A minibinder against a small secreted protein from Clavicipitaceae

The target is a small secreted protein from Clavicipitaceae, or possibly one domain of it.

Target sequence: MKATQTILAGLVAASSAMAAPARAIQSGDVVRTKAAFQAQFSPAPVPKWTVEEVQRACAPDDGSCTWHLLIDTHVAGKTDVNFVVDGPGASRNNGGPQDFGDFTITSGYDPAGFTTFSAVDNKDGLIAFPAYSDAEVANGNVAAARDYDVYYLSS

Starting binder sequence: MKRSELAKEFIRALEELADELLELLAEVADDGDEEAFLPLSRELNIVFLLMIARYHRKGIDREEFSKAQSVFNSFQKRLDEIYEERKKQ

The two are predicted to dock like this:
């Protein structure tokens, strides 16, 4: 319990200097794992990708959800994405890889109420992680256009 | 050949990471601190997505991808159970 609270405080403030408790996987271990992972990819010298016209439509029985995204790289034009997550419970499910033009899109649902995509540009080996909360796409809402940092997908 | 051995090592590493993170998140859930749970869960989801995308880009076959997807789905299912249990407290 007490070690958990210390770990929790460290993880919540991710970049904060929190002392490690008795447990080896405290915030320091998570930070090292993230740093080692992030060291394997770096920001690419390209414009941020603008993802716009983002909308999710789910069947009333939650048996499927379709996401519409428009990905603008500002160098190769816009890619129209119509990504499907199948159920049951599609609104809280992960979506497997689907191809749209040069992009391969995968999605992961976070139980905290977010959907995160991995959007891979296969031509240039680039990746970005668009993410949208359940609130942003509730009731057929169209989420605001948002820019995303672009990274090399390392070898 | 090396691709099948690489797939086995990747899936083992993903399972180990998931086990460590689920143990940590279960301890967080015992404390009932929802605010700390959210940032951790978000970061881990991104890490898993990046790992899967990298593996997919290197041309893993359908069976290898299915195994990686199964590990990710199991991890997400365990997270959902922990999160739903926290809501009842």
């Amino acid at each position: 319990m007490k070690a958990t609270q210390t770990i929790l405080a460290g993880l919540v403030a991710a970049s904060s200097a929190m002392a490690a408790p008795a447990r080896a996987i405290q915030s320091g271990d998570v930070v090292r794992t993230k740093a080692a992972f992030q060291a394997q990819f770096s920001p690419a010298p390209v414009p941020k990708w603008t993802v716009e016209e983002v909308q999710r439509a789910c069947a009333p029985d939650d048996g499927s959800c379709t996401w519409h995204l428009l990905i603008d790289t500002h160098v190769a034009g816009k890619t129209d994405v119509n990504f499907v997550v199948d159920g049951p419970g599609a609104s809280r499910n992960n979506g497997g890889p689907q191809d749209f033009g040069d992009f391969t899109i995968t999605s992961g649902y976070d139980p905290a109420g977010f959907t995160t995509f991995s959007a891979v540009d296969n031509k240039d080996g680039l990746i970005a992680f668009p993410a949208y909360s359940d609130a942003e796409v509730a009731n057929g809402n169209v989420a605001a256009a948002r820019d995303y940092d672009v990274y090399y997908l390392s070898s | 050949m090396k691709r099948s051995e690489l797939a086995k090592e990747f899936i083992r590493a993903l399972e180990e990471l998931a086990d460590e993170l689920l143990e940590l998140l279960a301890e967080v859930a015992d404390d009932g601190d929802e605010e700390a749970f959210l940032p951790l869960s978000r970061e881990l989801n991104i890490v898993f997505l990046l790992m899967i995308a990298r593996y997919h880009r290197k041309g893993i076959d359908r069976e290898e991808f299915s195994k990686a997807q199964s590990v990710f789905n199991s991890f997400q299912k365990r997270l959902d159970e922990i999160y739903e249990e926290r809501k009842k407290q």

All structures and binding effects here are model predictions, so experiments might show something different.

1. Given D31N, R57L and F65R, the variant is expected to fall short of the starting design in binding the target. No reliable pose emerges for it. In the starting binder, R57 on helix 2 hydrogen-bonds to the backbone of target N122 and lies against N122 and L153, while F65 on helix 3 rests on target P97. Leucine cannot make that bond, and arginine replaces a ring suited to proline with a flexible, charged chain. Either loss could matter, but neither is tested alone. D31, on helix 1, has no lasting contact to lose.

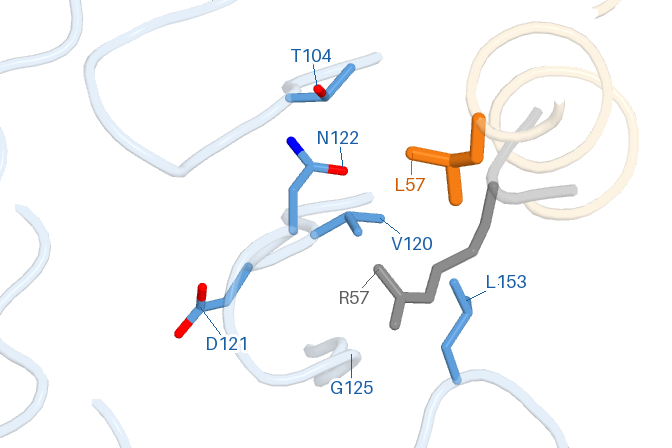
R57L near target N122 and L153, with the old side chain in gray, the new one in orange and target residues in blue. In every panel, a dashed line is a polar contact in that particular model; the discussion ignores those that don't recur across predictions.

2. Modelling D31K with A36L suggests much poorer binding to the target, again without a dependable pose. Neither D31 nor A36, on binder helix 2, touches the target consistently, so lost contacts do not explain the result. The starting design remains the best design so far.

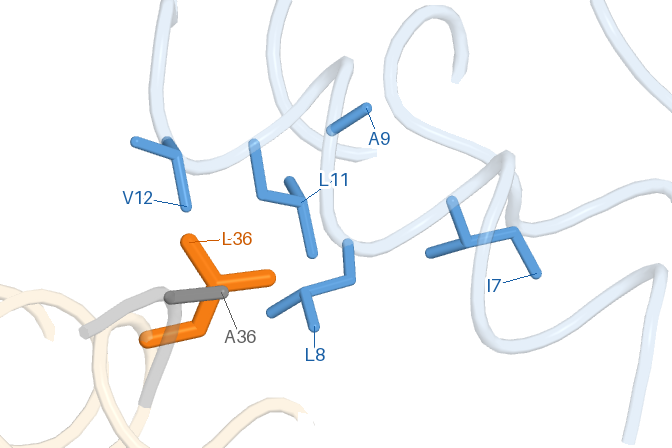
A36L near target I7, L8, L11 and V12, with the variant laid onto the earlier design's pose.

3. According to the prediction, the N45M variant binds the target better than the best design so far. On binder helix 2, N45 only grazes target G108, Y109, D110 and T116, whereas M45 settles against G108. Glycine leaves the target's strand exposed, and a flexible, nonpolar methionine can plausibly cover it without the cost of burying an unpaired amide. The pose shifts and binder E43 leaves target K34, but N45M is carried forward.

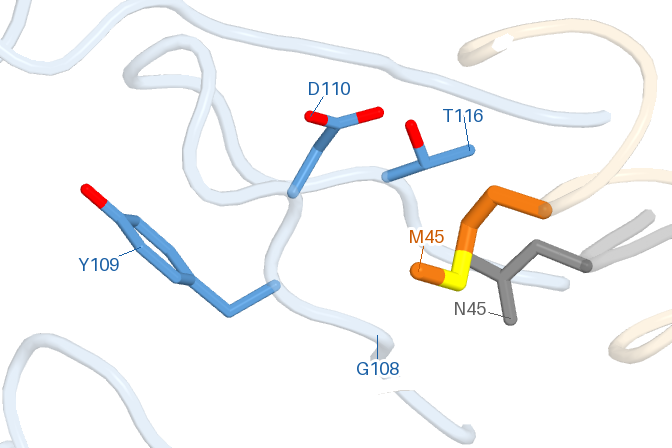
N45M beside target G108, Y109, D110 and T116.

4. The variant with E27Q and R42E is predicted to bind the target far better, and both substitutions are kept. On binder helix 1, Q27 reaches target I25, where E27 had no regular partner. On helix 2, E42 lies against target F114 just as R42 did, so that contact needs no positive charge. In the shifted pose, binder L24 also meets target I25, E43 regains target K34, and Y83 hydrogen-bonds to target D110, while L49 leaves target S107. The gain may come from this wider fit and cannot be assigned to either substitution.

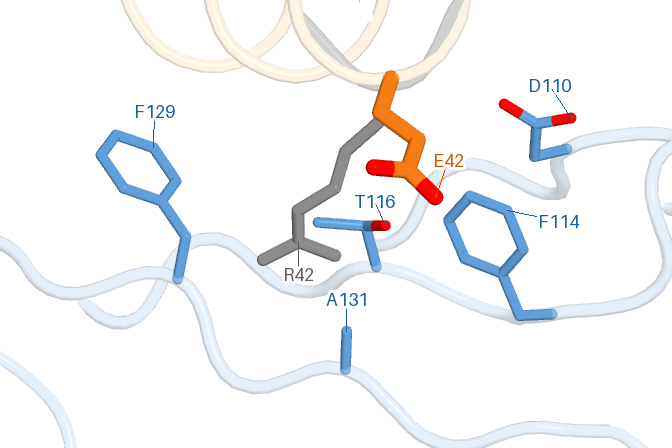
R42E among target D110, F114, T116 and F129.

5. Carrying S41A, the binder is expected to attach much less firmly, and no trustworthy pose is found. S41, on binder helix 2, hydrogen-bonds to target D110. A serine hydroxyl is a good partner for a carboxylate, and alanine has no such group. Losing the hydroxyl evidently matters, although without a pose this bond cannot be confirmed as the cause.

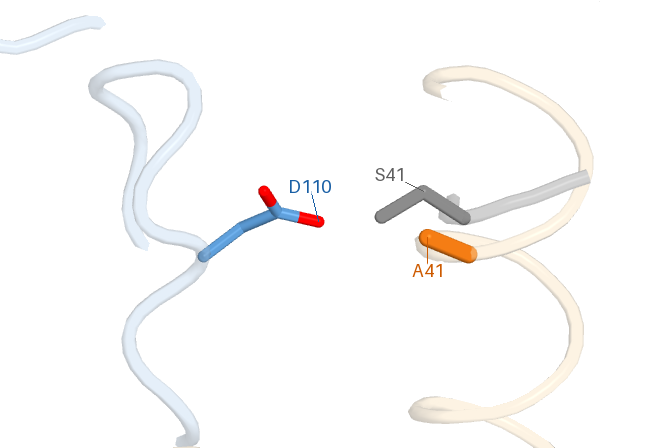
S41A beside target D110, with the variant laid onto the earlier design's pose.

6. With L24I and P39E, binding is predicted to be much looser than in the best design so far. Binder L24 sits against target I25 and T33, but I24 only brushes target S15 and M18. Isoleucine branches closer to the backbone and may fit this patch less well. On binder helix 2, the faint contact of P39 with target K34 disappears with glutamate, and the bond from binder Y83 to target D110 is also lost. This pair alone cannot show which substitution costs more.

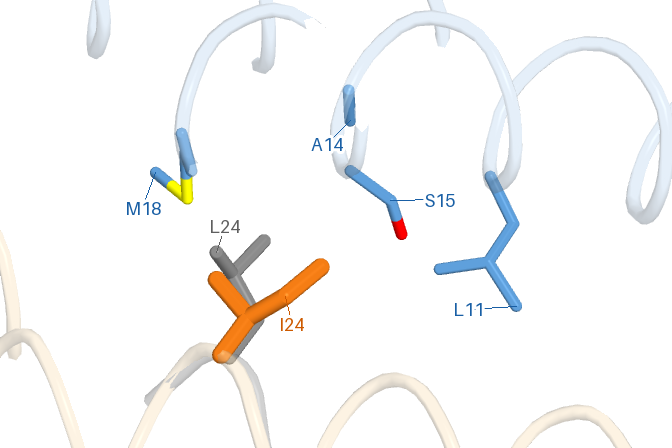
L24I near target L11, A14, S15 and M18, with the old binder laid onto the new pose.

7. Given V47E, N73D and Q76T, the variant is expected to fall far short of the best design so far in binding. On binder helix 2, E47 still touches target F37, but brings a charge to a ring that valine met with hydrocarbon. On helix 3, D73 preserves the hydrogen bond of N73 to target N94. T76 adds another bond to N94 but gives up the one Q76 made to the backbone of target Y109. As the pose moves, binder L21, L24 and Q27 lose target F37, T33 and I25, respectively. New contacts with target T104 and S107 apparently do not compensate.

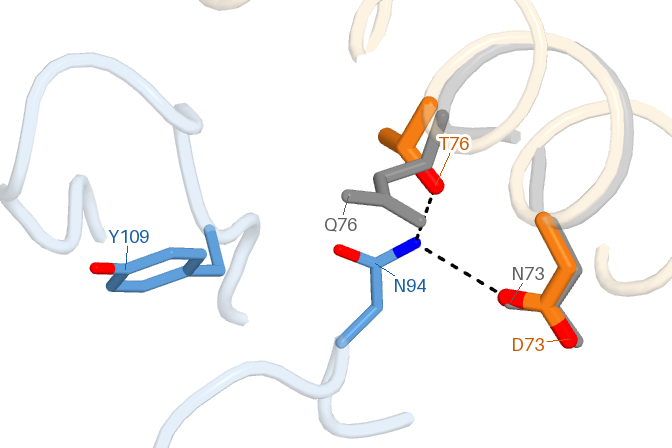
Q76T and N73D near target N94 and Y109, with the old binder laid onto the new pose.

8. Modelling Q76T alone suggests much poorer binding to the target. The shorter threonine again bonds to target N94 instead of the Y109 backbone. The binder shifts, so that M45 gains target D110 and L49 gains target S107, while L21 loses target F37 and L24 loses target I25 and T33. In this setting, the reach of glutamine may help hold a pose that keeps helix 1 engaged. Q76T could by itself account for the previous result.

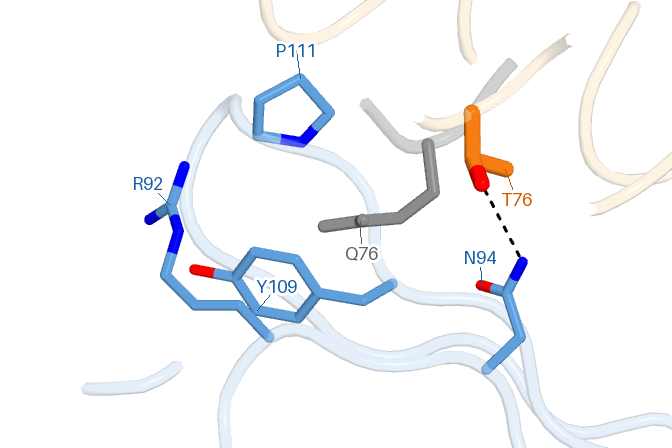
Q76T among target R92, N94, Y109 and P111.

9. According to the prediction, the variant with L44F, F72Y and L79M binds far worse than the best design so far. On binder helix 2, the bulkier F44 fails to keep the contact of L44 with target F37. On helix 3, F72 covers target N94, S107 and G108, but Y72 retains only N94, perhaps because its hydroxyl is hard to fit against the strand. M79 keeps target P111 and adds D110. The pose changes, and binder L21 and L24 again lose their partners. No single substitution can be blamed.

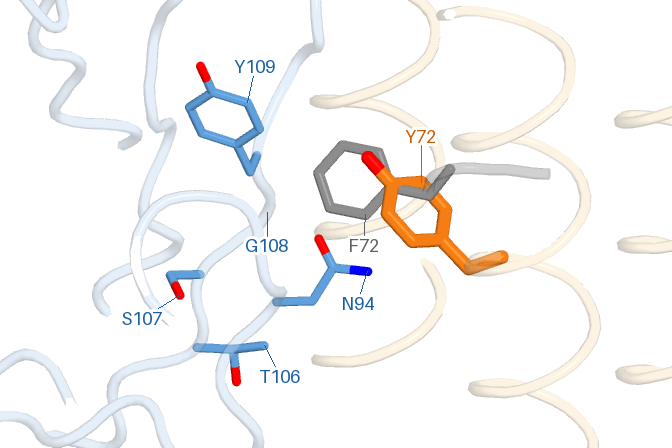
F72Y near target N94, S107 and G108.

10. The P39E variant is predicted to bind the target worse and is dropped. Binder E39 forms no lasting salt bridge with target K34, which P39 just touched, although V47 gains target L11 and L49 gains target S107. These contacts explain little, and proline may instead matter by shaping helix 2. The loss is smaller than in variant 6, suggesting that L24I added to the cost there.

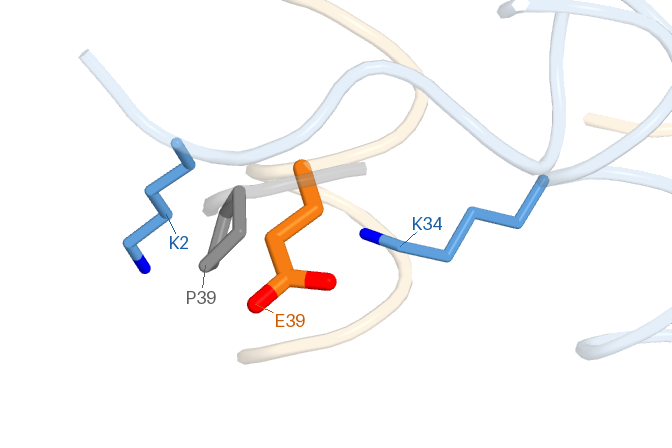
P39E near target K2 and K34.

11. Carrying L50Y, the binder is expected to attach less firmly. L50, on helix 2, nestles among target F41, I127 and F129. Y50 keeps all three, adds target L153 and hydrogen-bonds to target S154, including its backbone. However, the pose shifts, binder R54 loses its bonds to the backbones of target Q40 and L153, and binder E43 leaves target K34. The larger ring seems to gain its contacts at the expense of others.

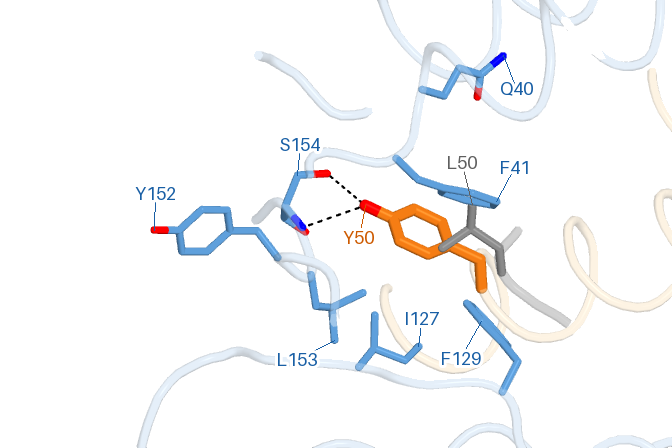
L50Y among target F41, I127, F129, L153 and S154.

12. With P39E and V47E, predicted binding is looser than in the best design so far. In the altered pose, binder E39 touches target A24 and bonds to its backbone, while E47 touches target I7 and F37. Binder L21, E43 and L44 all lose target F37, consistent with a charge disturbing this nonpolar cluster. Yet P39E alone is also unfavorable, so the share of V47E is uncertain.

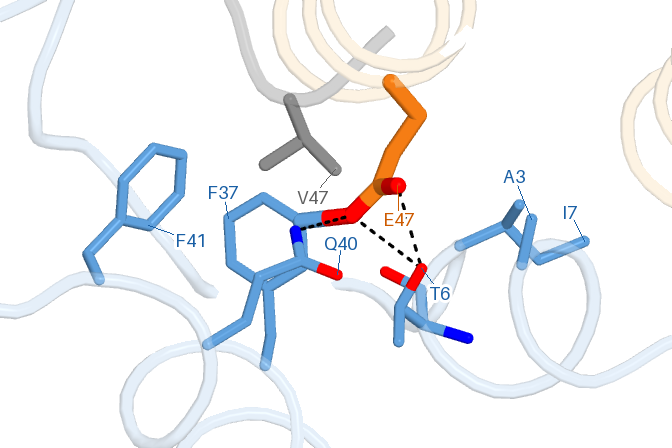
V47E near target I7, F37, Q40 and F41.

13. Given K87M, the variant is expected to bind far less well than the best design so far. Neither lysine nor methionine at this position, near the end of binder helix 3, has a stable target contact. The pose nevertheless moves, separating binder Q27 from target I25 and breaking the bond from binder Y83 to target D110. The contacts do not reveal why such a remote change has this effect.

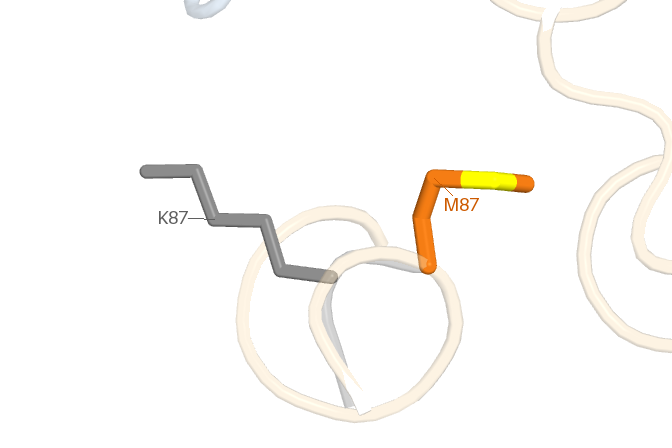
K87M, with no target residue close enough to be drawn.

14. Modelling L21H, Q27E and Q76T together suggests better binding to the target, and all three are carried forward. On binder helix 1, H21 keeps the contact of L21 with target F37 and adds T33, neighbors that could suit a partly polar ring. E27, the starting residue restored, lets go of target I25. T76 again exchanges the target's Y109 backbone for a bond to N94. In the new pose, binder L24 trades target I25 for D29, L40 gains target T33 and M45 gains target D110, while S41 and Y83 lose their bonds to D110. Since Q76T alone is strongly unfavorable, one or both helix 1 substitutions appear to offset it, perhaps by keeping that helix seated.

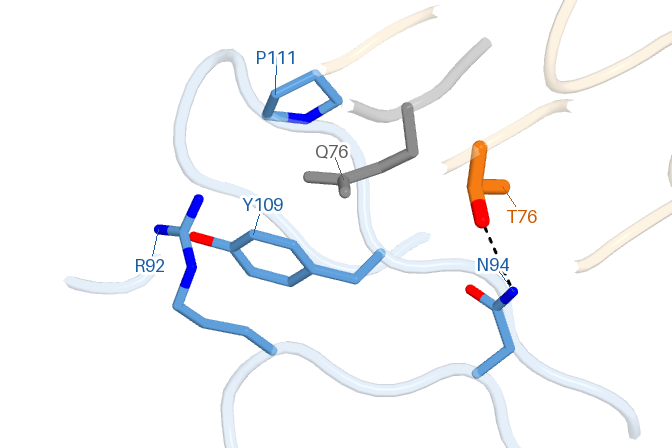
Q76T among target R92, N94, Y109 and P111.

15. According to the prediction, the variant with S41A and L50Y binds far worse than the best design so far. Binder S41 now only skims target D110, as does A41, so no hydrogen bond is lost there. Y50 again adds target L153 and bonds to S154, and it also bonds to the backbone of target Q40. The pose shifts, and binder H21 loses target T33 and F37 while L24 loses target D29. Each substitution was unfavorable alone in an earlier design, and both may contribute here.

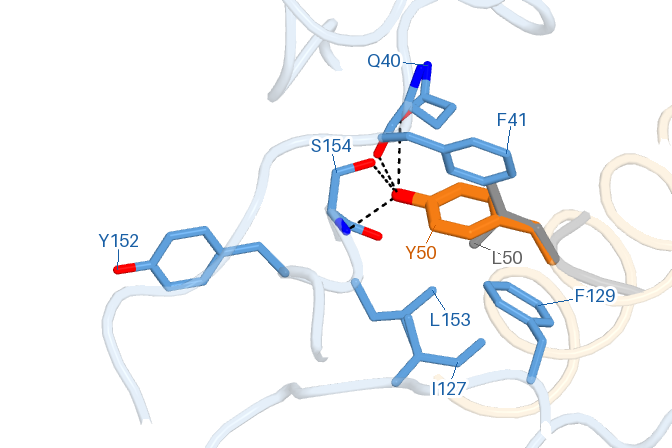
L50Y among target Q40, F41, I127, F129, L153 and S154, with the old binder laid onto the new pose.

The best design overall is variant 14, which differs from the start by L21H, R42E, N45M and Q76T. It has a confidently modelled interface and is predicted to bind far better than the starting design.

Final binder sequence: MKRSELAKEFIRALEELADEHLELLAEVADDGDEEAFLPLSEELMIVFLLMIARYHRKGIDREEFSKAQSVFNSFTKRLDEIYEERKKQ

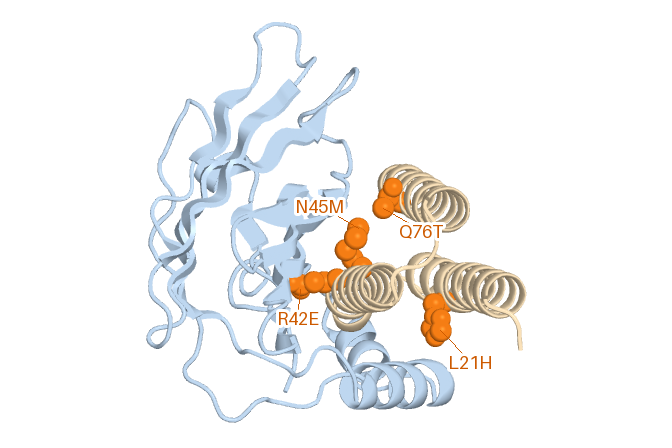
The whole final complex, with the target in pale blue, the binder in pale orange and side chains that differ from the start as orange spheres.

The predictions favor a binder whose helix 2 presents a largely aliphatic face to the target. Binder L40, L44 and V47 surround target F37, while I46, L49 and L50 cover the patch formed by target F41, T116, I127 and F129. Methionine is preferred to asparagine at binder position 45, beside target G108 and D110. On helix 1, H21 and L24 hold the target's helix from D29 to F37, and several of the largest predicted losses coincide with losing contacts there.

Around this core, the favored design places binder rings against target prolines and strand: H56 and F65 on P97, F72 on G108, and Y83 on P111, joined by L79. Its polar anchors are binder R54 and R57, which bond to the target's backbone, N73 and T76, which bond to target N94, and D80, which pairs with target R92. Many of these positions were never varied alone, so their roles are inferred from the modelled structure.

The predictions disfavor alanine at binder position 41, tyrosine at 50, glutamate at 39 and methionine at 87, and they support threonine at 76 only alongside the helix 1 changes. With less certainty, they argue against isoleucine at 24, a charge at 47, larger side chains at 44 and 72, and removing R57 or F65. Extra contacts at one position are a poor guide when the rest of the interface must move to make room for them.